Scientist: The target is a 1,4-alpha-glucan branching enzyme from Bacteroidota: METSKQTSNHQQIKQWAEERNGVPTRIKGTGNSTSDGVLRIHFPEHSNADDFEEISWDDFFETFDDKNLNFLYQDEKEDGETSTFHKFVNKD

The starting nanobody, numbered sequentially along its chain, is: QVQLVESGGGLVQAGGSLRLSCAASGFTGEILAMHWYRQAPGKEREWVAAIIVEIDYTHYADSVKGRFTISRDNAKNTVYLQMNSLKPEDTAVYYCNVIELLTPNRIARYWGQGTQVTVSA

Colleague: All structures and outcomes here are model predictions, untested by experiment.

Scientist: What do the nanobody mutations Glu30→Arg in CDR1 and Glu54→Lys in CDR2 do?

Colleague: Predicted affinity falls sharply, and the model cannot place the variant reliably. Glu30 forms a salt bridge with the target's Lys87, while Glu54 grazes its Arg40 and Lys87. Putting positive charges beside these basic residues probably causes repulsion.

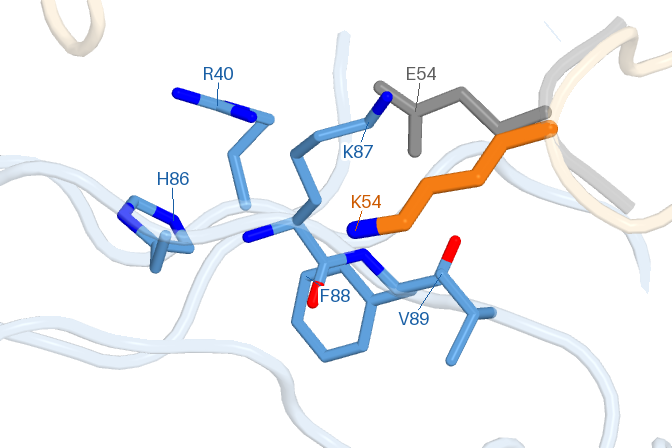
Glu54→Lys overlaid on the parent's pose near the target's Arg40 and Lys87, with the old side chain gray, the new one orange and target residues blue. Dashes in these pictures mark polar contacts in a single prediction; a bond that most other predictions lack is treated as absent in the text.

Scientist: What about Tyr57→Thr in CDR2 with Asn105→Phe in CDR3?

Colleague: The pair underperforms in silico, leaving the pose uncertain. Tyr57 only brushes the target, but Asn105 hydrogen-bonds to the backbone of its Phe43. Phenylalanine's side chain cannot do that, though either mutation could be responsible.

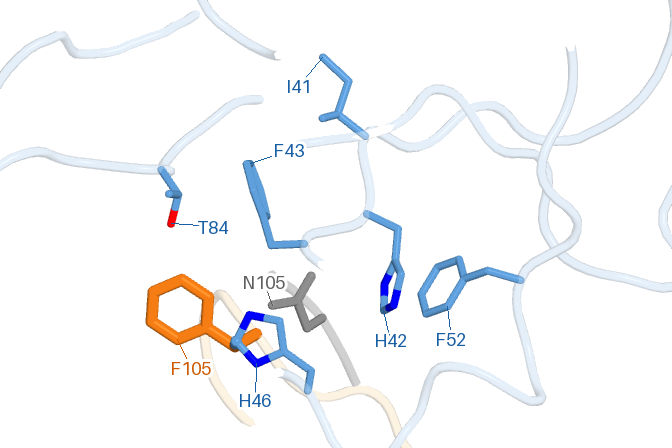
Asn105→Phe beside the target's Phe43 and His46.

Scientist: And Ile99→Leu with Arg109→Lys, both in CDR3?

Colleague: Computed binding goes down, with no dependable pose. Ile99 makes little contact, whereas Arg109 forms a salt bridge with the target's Asp51 and hydrogen-bonds to its Lys28 backbone. Lysine keeps the charge but may be unable to reach both.

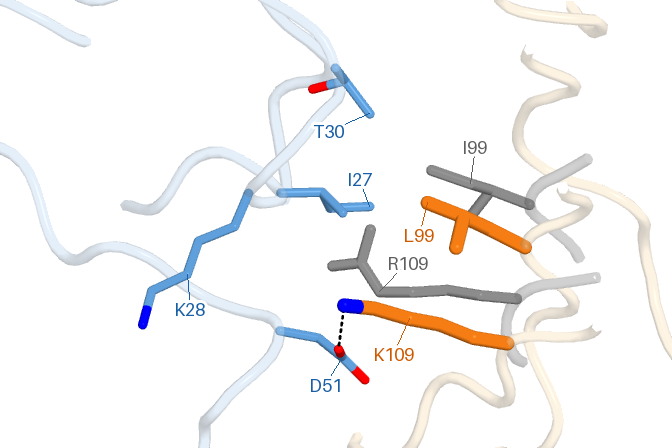
Arg109→Lys and Ile99→Leu near the target's Ile27, Lys28 and Asp51.

Scientist: How does Ile55→Asp in CDR2 fare with Pro104→Asp in CDR3?

Colleague: This step is expected to hurt, and the pose becomes unclear. Ile55 rests on the target's Leu69, Val89 and Asn90, a largely nonpolar patch where burying a charge is probably costly. Pro104, whose backbone hydrogen-bonds to the target's Arg40, changes too, so the cause isn't isolated.

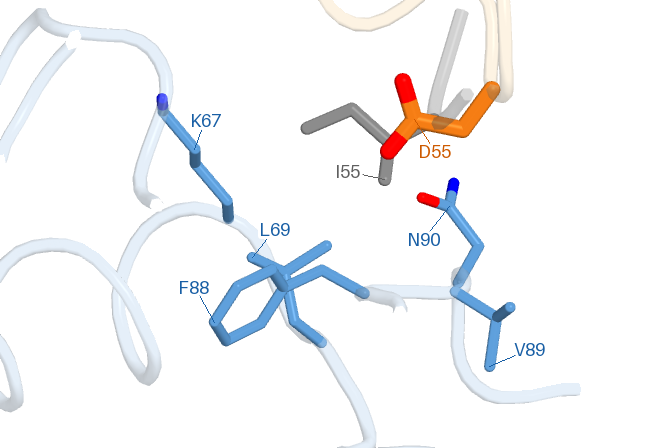
Ile55→Asp beside the target's Leu69, Val89 and Asn90.

Scientist: Suppose it's Ile55→Phe, with Arg106→Leu in CDR3?

Colleague: Predicted affinity falls, again without a trustworthy pose. Arg106 hardly meets the target, so I suspect position 55. A bulky ring might crowd the target's Leu69 and Val89, or disturb the backbone hydrogen bond to its Asn90.

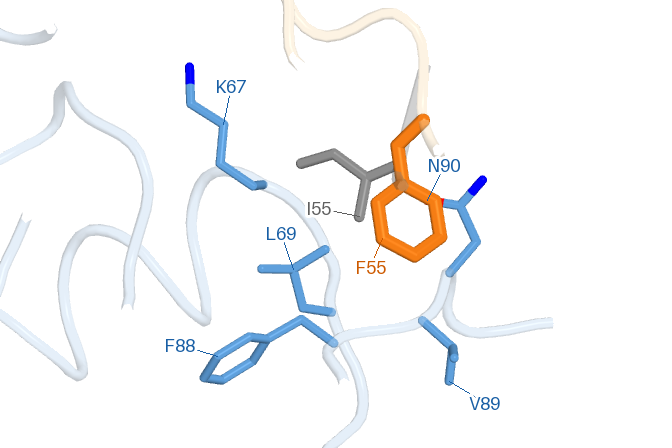
Ile55→Phe beside the target's Leu69, Val89 and Asn90.

Scientist: What does His35→Phe in CDR1 do alone?

Colleague: Computed binding is about unchanged. Either ring lies against the target's Thr30. The nanobody's Glu54 gains a salt bridge to the target's Arg40, but without net benefit, so the mutation isn't kept.

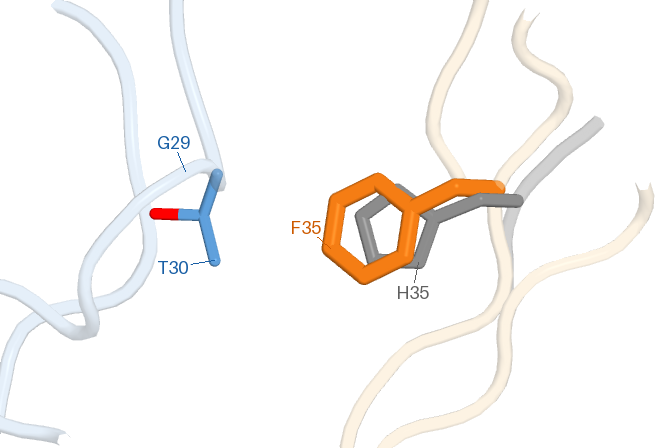
His35→Phe near the target's Gly29 and Thr30.

Scientist: And Pro104→Ile?

Colleague: It performs much like the parent sequence in silico. The backbone hydrogen bond to the target's Arg40 disappears, while packing spreads from its Thr84 to Phe43 and His86. These effects may cancel.

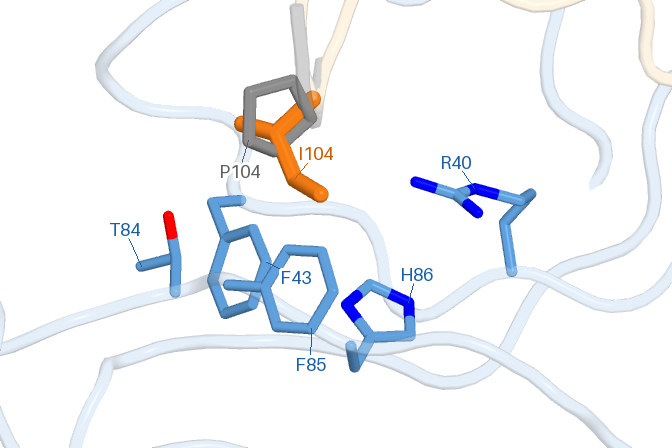
Pro104→Ile among the target's Arg40, Phe43, Thr84 and His86.

Scientist: What happens with His59→Arg in CDR2 and Ile107→Leu in CDR3?

Colleague: They are expected to hurt, and the model settles on no clear pose. His59 hydrogen-bonds to the target's backbone at Thr30 and Asp36, and Ile107 fits against its Ile27 and Asp51. Longer arginine or differently branched leucine could spoil either fit.

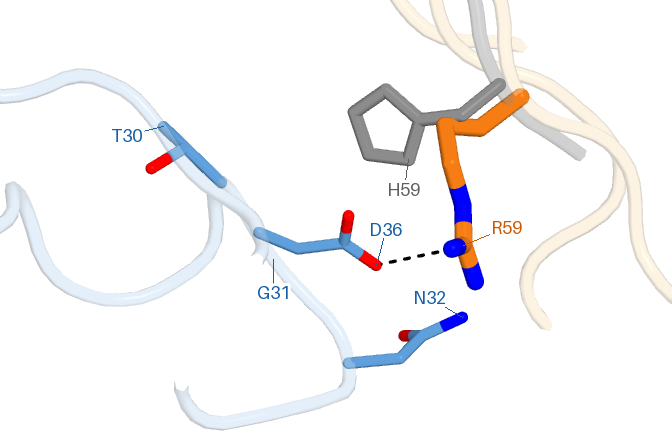
His59→Arg beside the target's Thr30, Gly31 and Asp36.

Scientist: How about Pro104→Ala?

Colleague: Predicted affinity holds roughly steady. Alanine only skims the target's Arg40, Phe43 and Thr84, so proline's hydrogen bond and packing seem dispensable. The parent sequence is still the starting one.

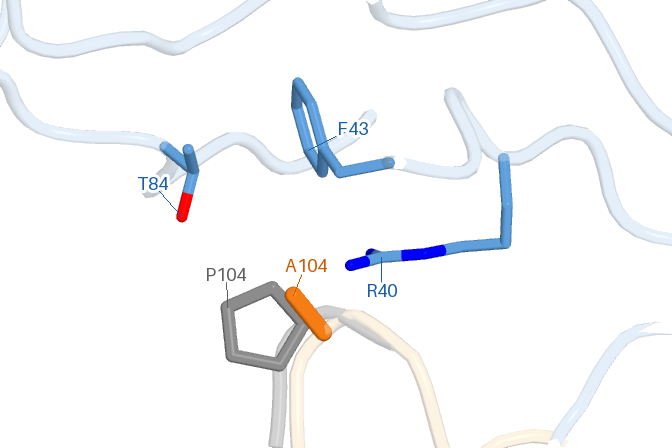
Pro104→Ala near the target's Arg40, Phe43 and Thr84.

Scientist: What about Asp56→Gly in CDR2 with Arg106→Glu?

Colleague: Computed binding goes up, and this becomes the parent sequence. The contacts don't explain why. Position 56 makes no lasting contact before or after, position 106 loses its faint touch on the target's Asn48 and Phe52, and the nanobody's Asn105 stops packing against the target's His46.

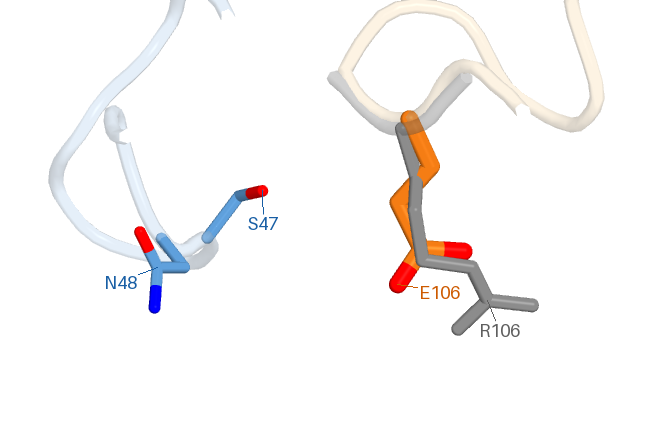
Arg106→Glu near the target's Ser47 and Asn48.

Scientist: From there, what does Ile107→Asn do?

Colleague: It underperforms badly in silico, with no reliable pose. Isoleucine offers a nonpolar surface to the target's Ile27 and also lies against its Asp51. A polar amide is similar in size but probably cannot replace that hydrophobic packing.

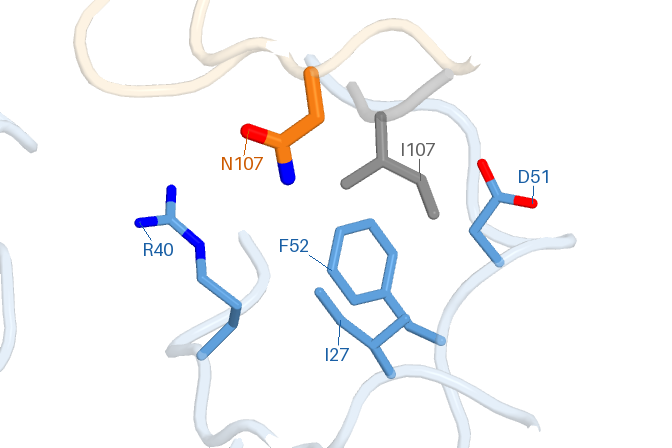
Ile107→Asn beside the target's Ile27 and Asp51.

Scientist: And Asn105→Ser with Arg109→Tyr?

Colleague: Predicted affinity falls steeply, and the placement is uncertain. In this parent sequence, Asn105 hydrogen-bonds with the target's His42, Phe43 and Ser47, a network serine may be too short to span. Tyrosine also cannot make Arg109's salt bridge to the target's Asp51. Either loss could matter.

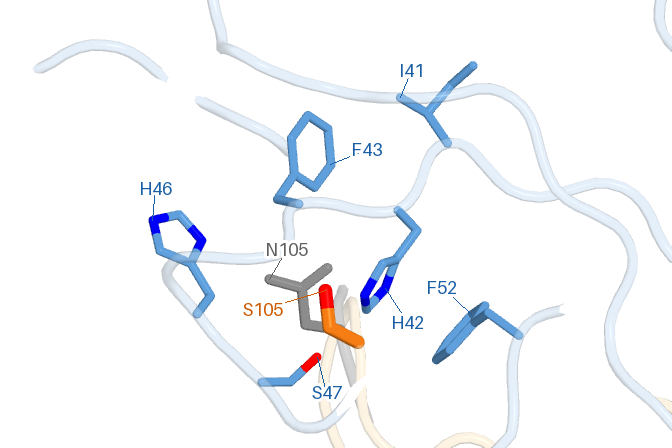
Asn105→Ser among the target's His42, Phe43 and Ser47.

Scientist: What comes of Leu32→Ile in CDR1?

Colleague: It is expected to hurt. Both residues just graze the target's Ile27 and Val38, so the effect looks indirect. The nanobody's His59 gains contact with the target's Gly31, but its Tyr37 and Asn105 lose hydrogen bonds to Gly29 and His42, and its Ile55 leaves Val89. Branching nearer the backbone may shift the loop.

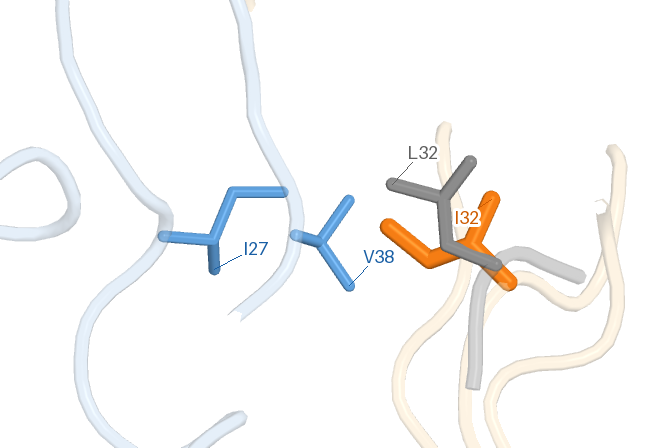
Leu32→Ile near the target's Ile27 and Val38.

Scientist: What if His35→Phe comes with Asn105→His?

Colleague: Together they far outperform the parent sequence in silico and are carried forward. Position 35 now reaches the target's Ser33 and Thr34 as well as Thr30. His105 gives up hydrogen bonds to the target's His42 and Phe43, keeps the backbone bond to Ser47, adds one to Thr84, and packs against Phe43 and His46. The nanobody's Trp47 and Ile52 also gain packing, though its Tyr37 loses the bond to the target's Gly29.

Histidine plausibly suits this spot because it is both aromatic and polar. His35→Phe alone was neutral, but in a different parent sequence, so the credit stays shared.

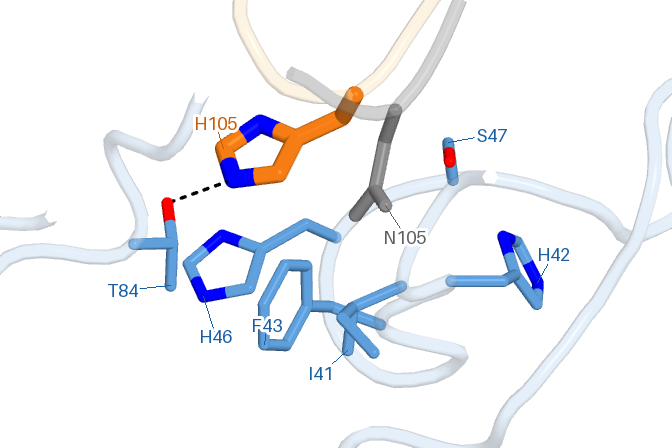
Asn105→His among the target's Phe43, His46, Ser47 and Thr84.

Scientist: How do Ala50→Val and Tyr57→Ile in CDR2 fare?

Colleague: Computed binding goes down a long way. Tyr57 now covers the target's Thr34, Ser35 and Lys67, of which isoleucine retains only Lys67. Position 50 trades light contact with the target's Ser33 and Thr34 for Thr30. The nanobody's Phe35 loses its hold on Ser33 and Thr34, and its Trp47 on Ser33. That target loop seems to be displaced, and new packing between the nanobody's Ile107 and the target's Phe52 doesn't compensate.

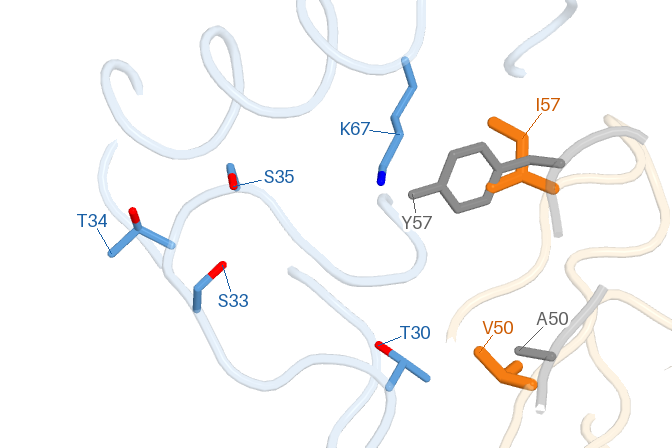
Tyr57→Ile and Ala50→Val near the target's Ser33, Thr34, Ser35 and Lys67.

Scientist: And Ala33→Val in CDR1?

Colleague: Predicted affinity rises markedly, so it is kept. Alanine scarcely reaches the target's Val38, whereas valine sits against it, probably filling a small hydrophobic gap. The nanobody's Glu54 also gains packing with the target's Lys87 and Val89, although its His59 loses a hydrogen bond to the target's Ser33 backbone.

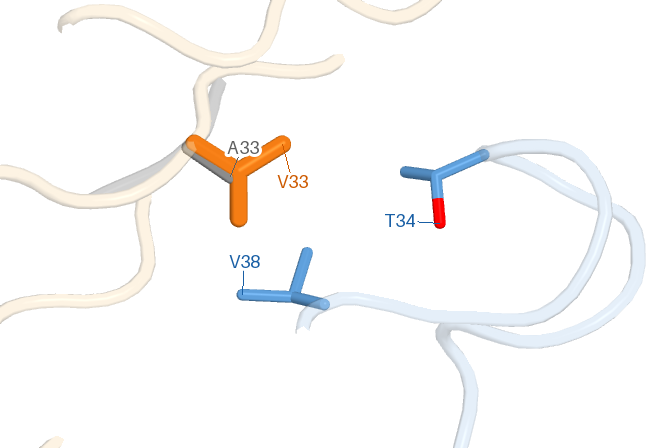
Ala33→Val beside the target's Thr34 and Val38.

Scientist: Which design comes out best overall?

Colleague: That one, carrying Ala33→Val, His35→Phe, Asp56→Gly, Asn105→His and Arg106→Glu. It far outperforms the start in silico, with a confidently modelled interface: QVQLVESGGGLVQAGGSLRLSCAASGFTGEILVMFWYRQAPGKEREWVAAIIVEIGYTHYADSVKGRFTISRDNAKNTVYLQMNSLKPEDTAVYYCNVIELLTPHEIARYWGQGTQVTVSA

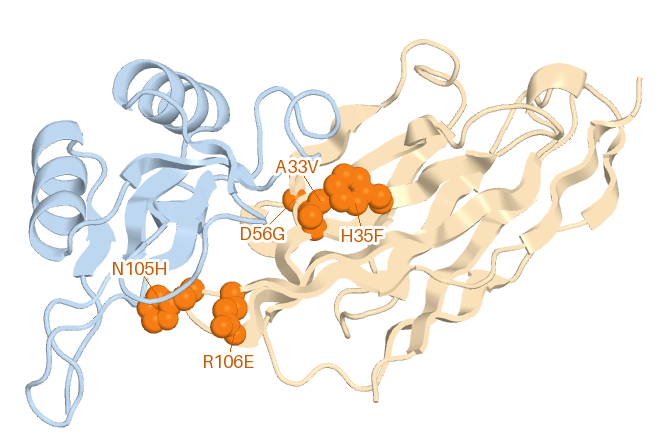
The final complex, with the target pale blue, the nanobody pale orange and side chains that differ from the start as orange spheres.

Scientist: So what does this target want from a binder?

Colleague: The predictions favor aliphatic side chains on its strands: the nanobody's Val33 against Val38, Ile55 against Leu69 and Val89, and Ile107 against Ile27. They favor the nanobody's aromatic Phe35 and Tyr57, along with His59, on the target's loop around Ser33 and Thr34, and a polar ring at nanobody position 105 beside the target's Phe43 and His46. Charges are best complementary, with the nanobody's Glu30 and Glu54 facing Lys87, and its Arg109 facing Asp51. Position 104 tolerates proline, alanine or isoleucine.

They argue against asparagine at nanobody position 107 and isoleucine at 32. Less certainly, since these mutations came in pairs, they disfavor positive charge at 30 and 54, charge or bulk at 55, and replacing Tyr57 or Arg109.